Side-chain recognition in a minibinder for G-patch domain containing 11

The target was G-patch domain containing 11, from Theria.

Target sequence: MSRKGGLGHEALLKRKAEEKLESYRRKVHVKNQAEEKAAEQFRMRLKNKQDEMKLEGDLRRSQRACQQLDSQKNIQVPREAWYWLRPEEETEEEEEDEKEEDEDEYKSEDLSVLEKLQILTSYLREQHLYCIWCGTAYEDKEDLSSNCPGPTSADHD

Starting binder sequence: QSASSAGLSPEEQLRRAILRAAHRQARRYFRRQRLNPLTEEGVRLYRKRFPYYFREARRALLQ

The predicted pose of the binder on its target:
Amino acid sequence: MSRKGGLGHEALLKRKAEEKLESYRRKVHVKNQAEEKAAEQFRMRLKNKQDEMKLEGDLRRSQRACQQLDSQKNIQVPREAWYWLRPEEETEEEEEDEKEEDEDEYKSEDLSVLEKLQILTSYLREQHLYCIWCGTAYEDKEDLSSNCPGPTSADHD
Amino acid sequence: QSASSAGLSPEEQLRRAILRAAHRQARRYFRRQRLNPLTEEGVRLYRKRFPYYFREARRALLQ
């Protein structure tokens, strides 16, 4: 029962001040956590966009190489239409503001960018002994196996 | 096939690292010289120069 005497008035003020400090410290803690979470979310979005752009670039480079290498062997028709780079995709990076309506019109195989890249990588290695990440063709399968770090982008980091 | 550092001996990991570094140097050379690595001549030049890049990369990684 002893907590409210006249001298307890100063103790009450102290407790109120401590409560304000504790409340402020909680607010700062919550704000710091929210800021840290927001920064992490931003880094994740940036990384995801960079990863997507990298995959799309790798696919475009694979398609361009495929068309050139097929042509060198007098292959006049791609195995699938998407094996070769279409003219509009070749300039897509420079005309990004032009068309957004064509991105979902052809989904003949329902393949993701990654799935297309994997299929085309295998085709280029098997038919042309070529690796886009090494940036060269090899003389035979043993040359490829011995001197290429592997069949993926990660193998070349 | 994949990142593969998890199943490989230290010697194979080193060899792959040397290969990666050597190819980076070769690609840089071709880019700076505006050489097409997809032509028959480009492939032959790449193969001719690659042992040099391999040795340089190995020396740098073993320091």
């Amino acid at each position: 029962m002893s907590r409210k005497g006249g001298l307890g008035h100063e103790a009450l003020l102290k407790r109120k001040a401590e409560e304000k400090l504790e409340s402020y410290r909680r607010k700062v803690h919550v704000k710091n956590q929210a800021e840290e979470k927001a920064a992490e979310q931003f880094r994740m979005r940036l990384k995801n966009k960079q990863d997507e752009m990298k995959l799309e670039g790798d696919l475009r480079r694979s398609q361009r190489a495929c068309q050139q290498l097929d042509s060198q062997k007098n292959i006049q028709v791609p195995r699938e239409a998407w094996y070769w780079l279409r003219p509009e995709e070749e300039t897509e990076e420079e005309e990004e503001d032009e068309k957004e309506e064509d991105e979902d019109e052809y989904k003949s195989e329902d393949l993701s960018v990654l799935e297309k890249l994997q299929i085309l990588t295998s085709y280029l290695r098997e038919q042309h002994l070529y690796c886009i990440w090494c940036g060269t063709a090899y003389e035979d399968k043993e040359d490829l196996s011995s001197n290429c770090p592997g069949p993926t982008s990660a193998d070349h980091d | 096939q994949s990142a593969s550092s998890a199943g490989l001996s230290p010697e194979e990991q080193l060899r792959r690292a040397i290969l990666r570094a050597a190819h980076r140097q070769a690609r840089r050379y071709f880019r700076r010289q505006r050489l097409n690595p997809l032509t028959e001549e480009g492939v032959r030049l790449y193969r001719k120069r690659f042992p040099y890049y391999f040795r340089e990369a190995r020396r740098a990684l073993l320091q």

All structures and outcomes described here were computed by a model, and none was measured experimentally.

The first candidate carried R20E/H23Y, and its predicted affinity fell below that of the template, the best design so far and here the starting binder. In the binder's second helix, R20 had lain against target P149, D155, H156 and D157, hydrogen-bonding to the D157 backbone. H23 had contacted target C134 and P149 and bonded to Y138 and the N147 backbone. The candidate could not be placed confidently. Glutamate near two aspartates may have been repelled, or tyrosine may have been too bulky.

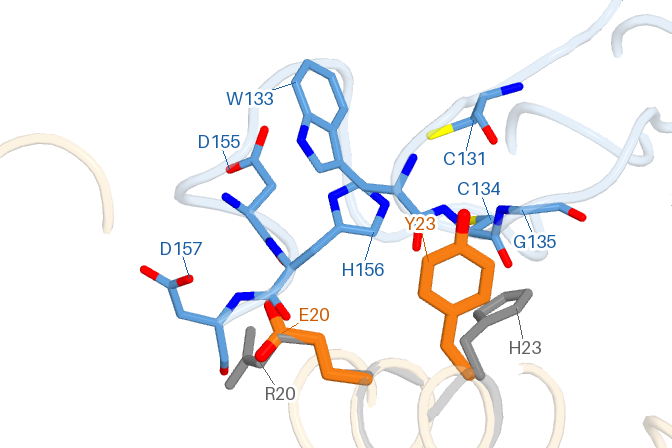
H23Y/R20E laid onto the template's pose near target W133, C134 and D155 to D157, with old side chains gray, new ones orange and target residues blue. These views use one predicted model apiece and draw its polar contacts as dashes; some don't hold up in repeat predictions, and the text doesn't count them.

The R15T/R27Y change was predicted to be roughly neutral for binding. These second-helix arginines had hydrogen-bonded to the target backbone, R15 at S146 and R27 at W133, and R27 had also rested on W133 and C134. Neither replacement kept a steady contact, so the contacts did not explain the tolerance. The template stayed as it was.

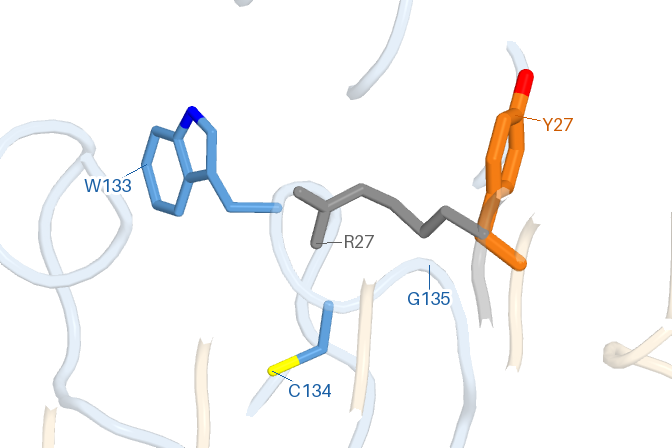
R27Y beside target W133, C134 and G135.

In the V43I variant, the modelled association was stronger than in the template. Valine and isoleucine both rested on target A137 from the binder's third helix. The extra methylene group probably filled this small nonpolar contact more fully, and the edit was carried forward.

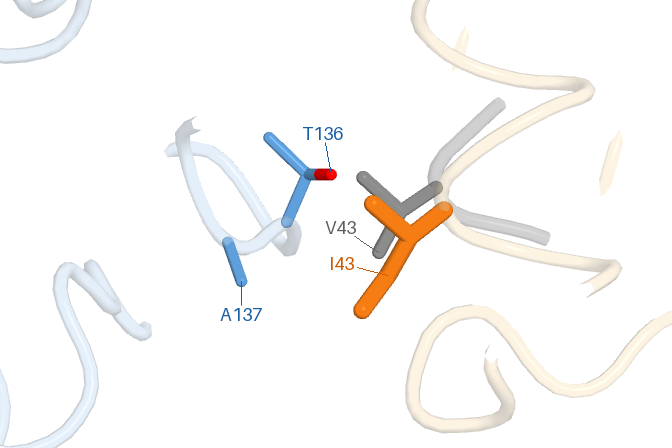
V43I beside target T136 and A137.

The model estimated that L38M greatly diminished binding. From the loop between the binder's second and third helices, L38 had nestled against target A65, Q68, L69 and Y130, while its backbone hydrogen-bonded to Q72. Methionine gave no reliable arrangement of the complex. Since it is also hydrophobic, the site appeared to depend on leucine's compact, branched shape.

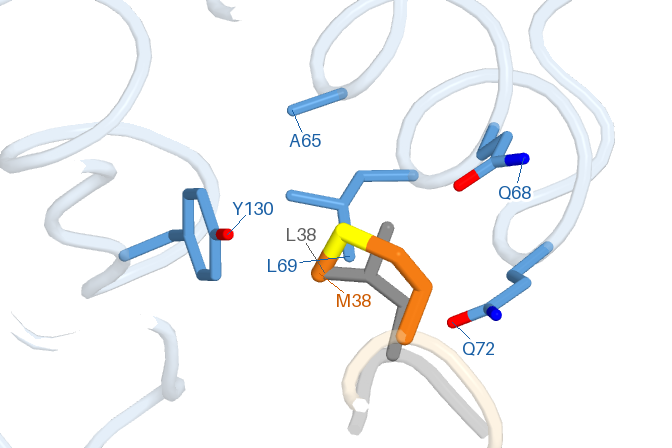
L38M among target A65, Q68, L69, Q72 and Y130.

Applied to the template, A26V/N36D disfavored predicted binding. Second-helix position 26 had no steady target contact with either side chain. In the loop, N36 had grazed target Q68, and aspartate lost that touch. The new charge could have disturbed the loop, or valine, a poorer helix former than alanine, could have strained the helix.

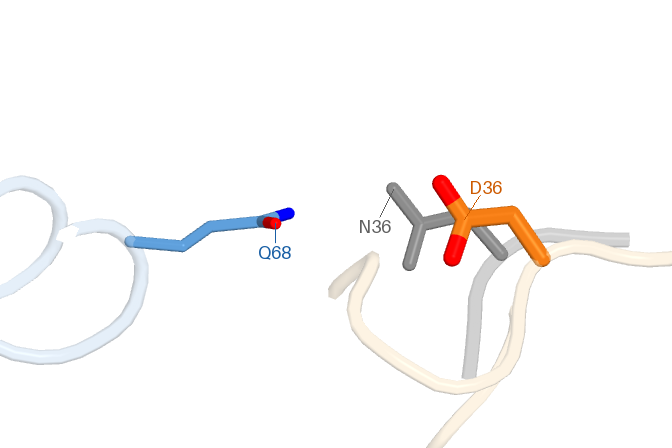
N36D near target Q68.

With L19G/Y46E, predicted affinity dropped sharply. L19, in the second helix, had lain on target N147 and P149. Y46, in the third, had rested on target T136 and hydrogen-bonded to the C134 backbone. No dependable binding position remained. Glycine removes a side chain and loosens helices, while glutamate trades an aromatic surface for a charge, so either could have been responsible.

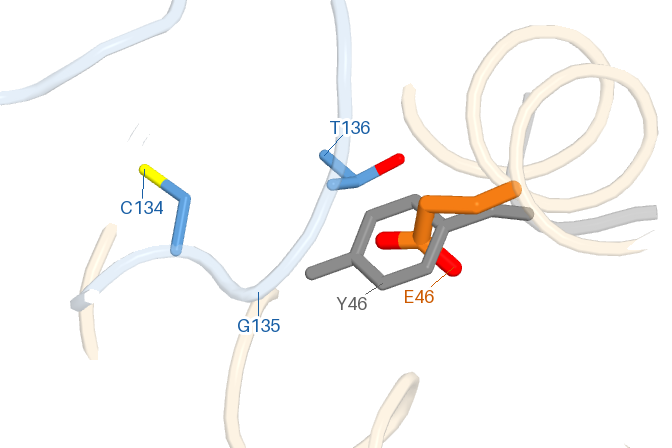
Y46E beside target C134, G135 and T136.

The R24L change was predicted to hurt binding severely. R24, in the second helix, had only brushed target H156 and D157, yet the leucine variant could not be positioned with confidence. So light a contact hardly explained the loss, although arginine's charge may have attracted the acidic end of the target chain from a distance.

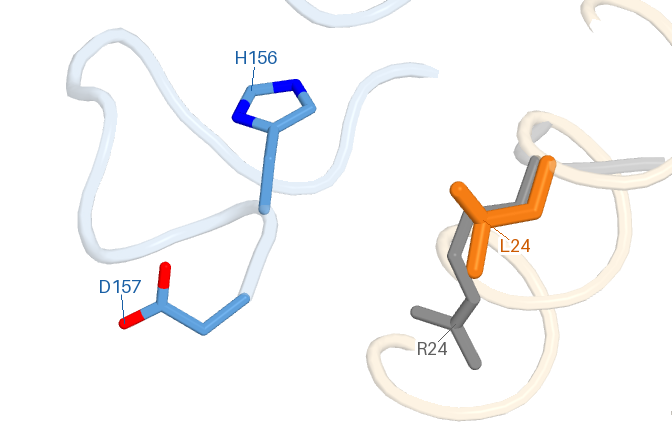
R24L laid onto the template's pose near target H156 and D157.

In the L19N variant, the computed association was far weaker than in the template. Leucine's contact with target N147 and P149 gave way to an uncertain placement. Asparagine is similar in size but polar and less suited to a helix, suggesting that bulk alone could not replace leucine against the proline ring.

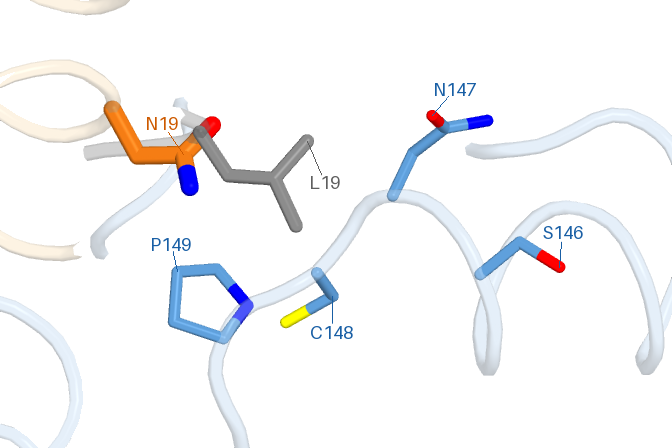
L19N beside target S146 to P149.

The model estimated that N36H/P37V diminished binding. Histidine grazed target Q68 as asparagine had. Binder P37 had lightly touched target G135, and valine brushed both G135 and T136. These small differences did not account for the decline, though either edit might have altered the loop's shape just ahead of L38.

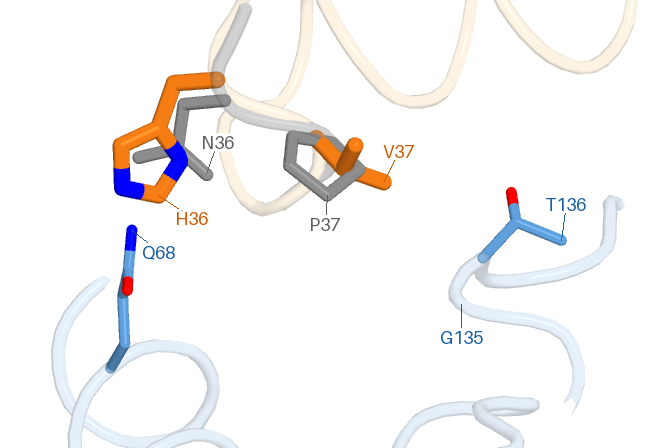
P37V/N36H near target Q68, G135 and T136.

Applied to the template, L38S strongly disfavored predicted binding, and the binder's position became uncertain. Serine could in principle keep the backbone bond to target Q72, but it is too small and polar to cover A65, Q68, L69 and Y130 as leucine had. The side chain itself therefore seemed to provide the anchorage.

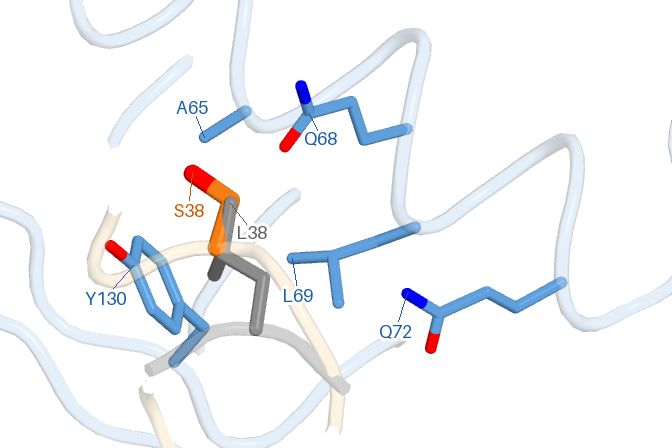
L38S among target A65, Q68, L69, Q72 and Y130.

For R24Q/L38Y, predicted affinity was much lower than the template's, and no trustworthy complex emerged. Glutamine removed the binder's charge near target H156 and D157, while tyrosine put a large ring where leucine had fitted between the target's helix and Y130. Both positions had already proved sensitive alone, so neither edit could be singled out.

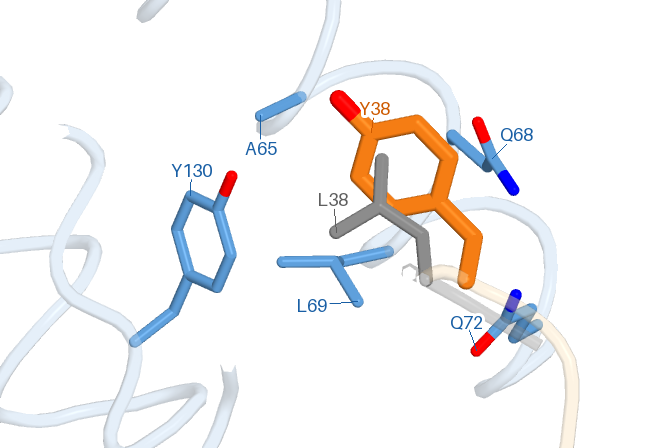
L38Y laid onto the template's pose among target A65, Q68, L69, Q72 and Y130.

The L19H change was expected to hurt binding greatly, and it left the binder without a well-defined position. A flat, polar imidazole was apparently a poor substitute for leucine's aliphatic surface against target N147 and P149.

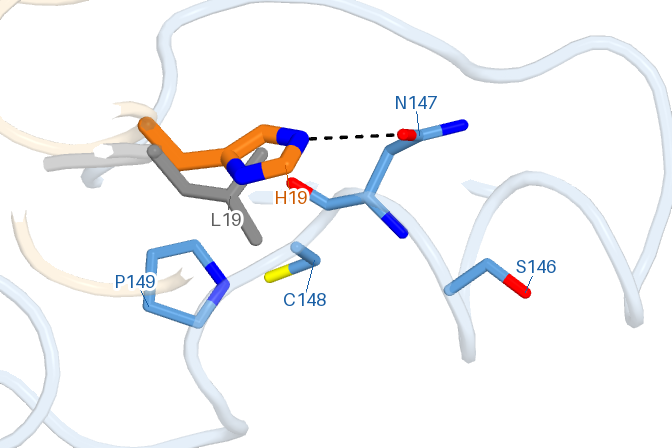
L19H beside target S146 to P149.

In the L19Q variant, the modelled association was weaker than in the template, though the drop was smaller than with asparagine or histidine. Placement was again uncertain. Glutamine suits a helix, and its methylene groups may have partly imitated leucine, but its polar tip probably remained a liability at target N147 and P149.

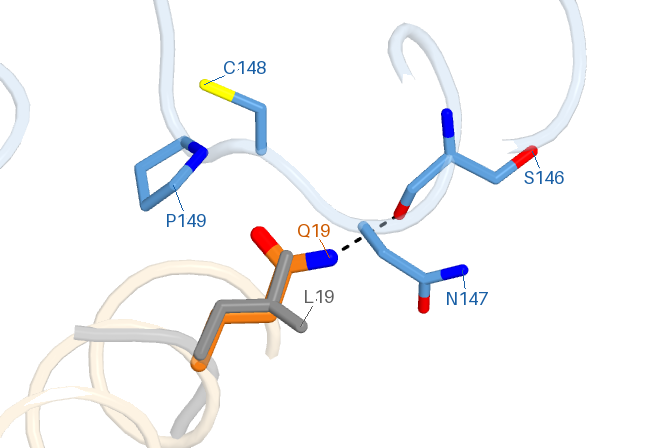
L19Q beside target S146 to P149.

The model estimated that R27I/N36D sharply diminished binding. Binder R27 had bonded to the target's W133 backbone and rested on C134, and N36 had skimmed Q68. The candidate could not be docked convincingly. Isoleucine cannot form that side-chain bond, but the earlier R27Y candidate had lost it without evident cost. Isoleucine's shape, the aspartate at 36 or their combination may have mattered more.

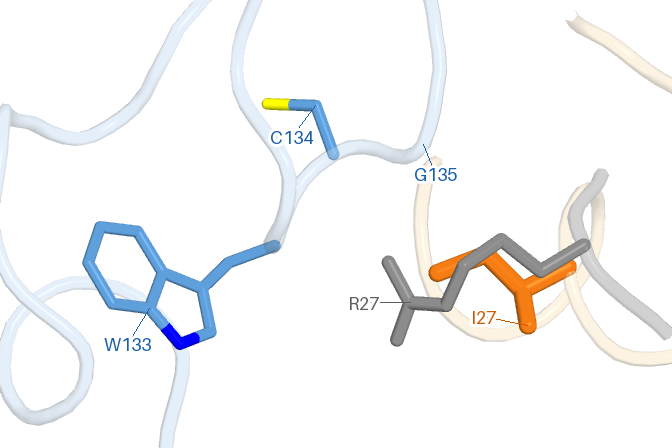
R27I beside target W133, C134 and G135.

Applied to the template, R15Q/P37H strongly favored predicted binding. Glutamine gave up arginine's bond to the target's S146 backbone and kept only a faint touch. In the loop, where proline had merely grazed target G135, histidine lay against G135 and Y130 and hydrogen-bonded to Y130. A ring that both packs and bonds was the likelier source of the gain, although the edits were not tested separately. Both joined V43I in the template.

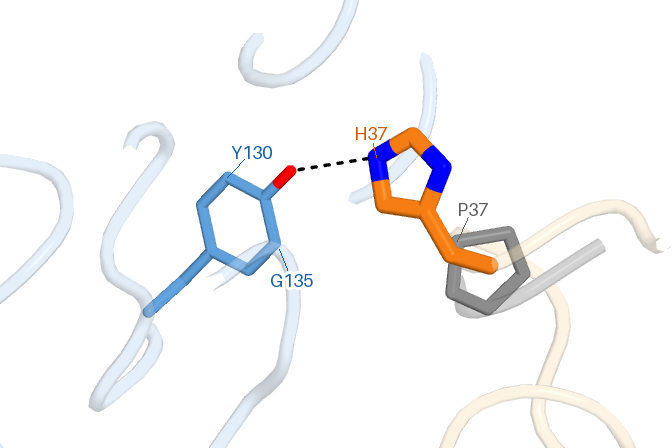
P37H beside target Y130 and G135.

With N36Q, predicted affinity fell far below that of the new template. The light touch on target Q68 disappeared, and neighboring binder H37 lost both its packing and its hydrogen bond with target Y130, bonding to the G135 backbone instead. Asparagine thus appeared to matter mainly by setting the loop's geometry, which a single added methylene could upset.

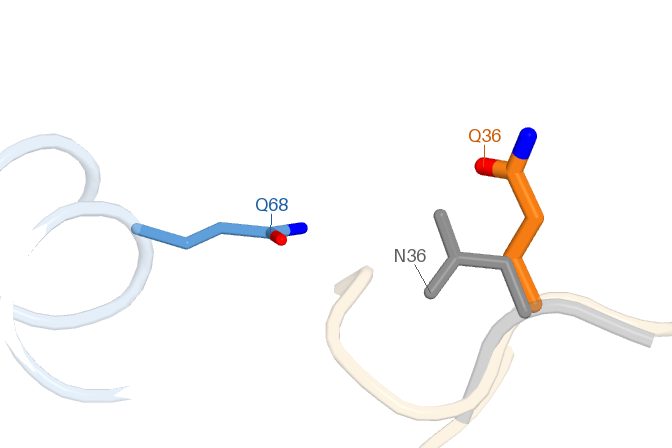
N36Q near target Q68.

The H37S/I43V change was predicted to hurt binding. Serine bonded to the target's G135 backbone but lacked histidine's contacts with Y130. Valine still rested on target A137, though it had earlier fared worse there than isoleucine. Both edits plausibly contributed, and the template was kept.

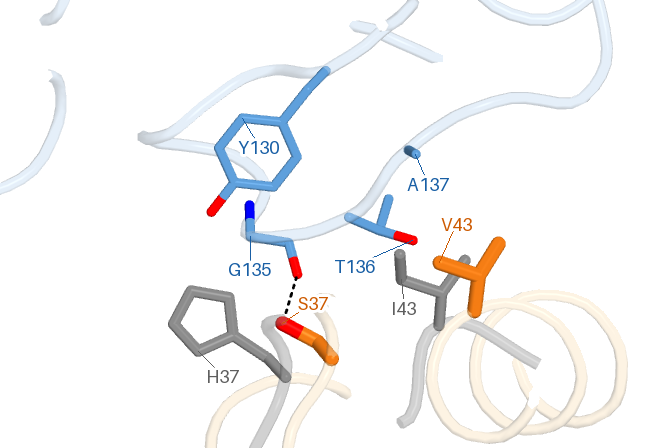
H37S/I43V near target Y130, G135, T136 and A137.

In the Q15R/H23I variant, the computed association was stronger than in the template. The restored arginine regained its bond to the target's S146 backbone and added one to N147. Isoleucine kept histidine's packing on target C134 and P149 but gave up the bonds to Y138 and the N147 backbone, while binder L19 lost contact with P149. Arginine's bonds, a better nonpolar fit at 23 or both could have explained the gain. Both edits were kept.

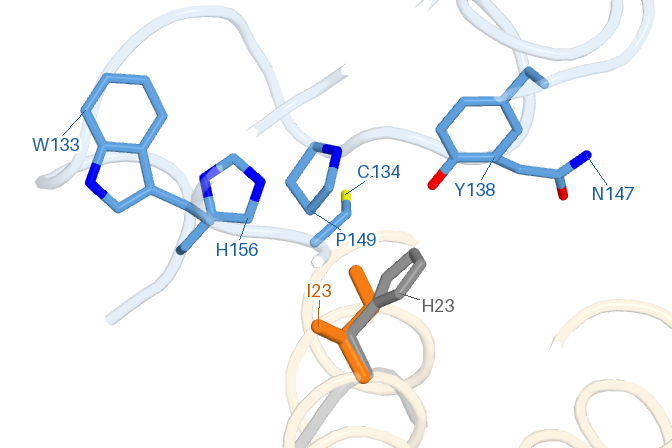
H23I among target W133, C134, Y138, N147, P149 and H156.

This last candidate was the best overall. It differed from the start by H23I/P37H/V43I, had a confidently modelled interface and was predicted to bind far better.

Final binder sequence: QSASSAGLSPEEQLRRAILRAAIRQARRYFRRQRLNHLTEEGIRLYRKRFPYYFREARRALLQ

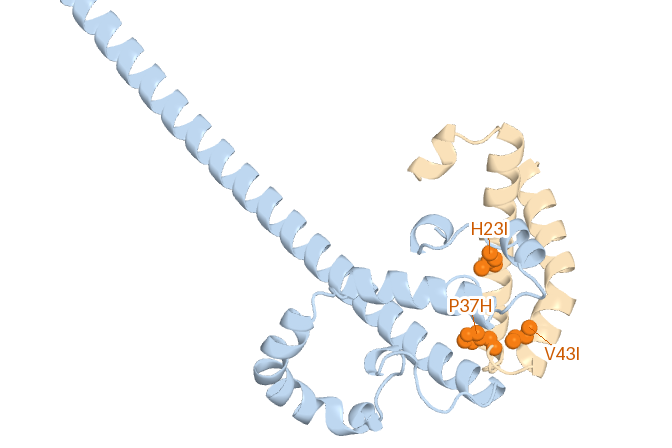
The whole final complex, with the target pale blue, the binder pale orange and the side chains that differ from the start as orange spheres.

For this target, the predictions favored a precisely shaped binder loop: leucine at 38 against target A65, Q68, L69 and Y130, histidine at 37 to pack and bond with Y130, and asparagine at 36, apparently to position them. In the third helix they favored isoleucine over valine at 43, on target A137, and retained tyrosine at 46, on T136.

Along the binder's second helix, the predictions favored leucine at 19 by target N147 and accommodated isoleucine at 23 against C134 and P149. The best design kept arginines at 20 and 24 toward the target's acidic end, and at 15 and 27 for bonds to the target backbone, though that last pair seemed more replaceable. The predictions disfavored polar replacements at 19, every substitute tried at 36 or 38, and removal of the arginine at 24. Glutamate at 20 or 46 also looked risky, but each was tested only alongside another edit.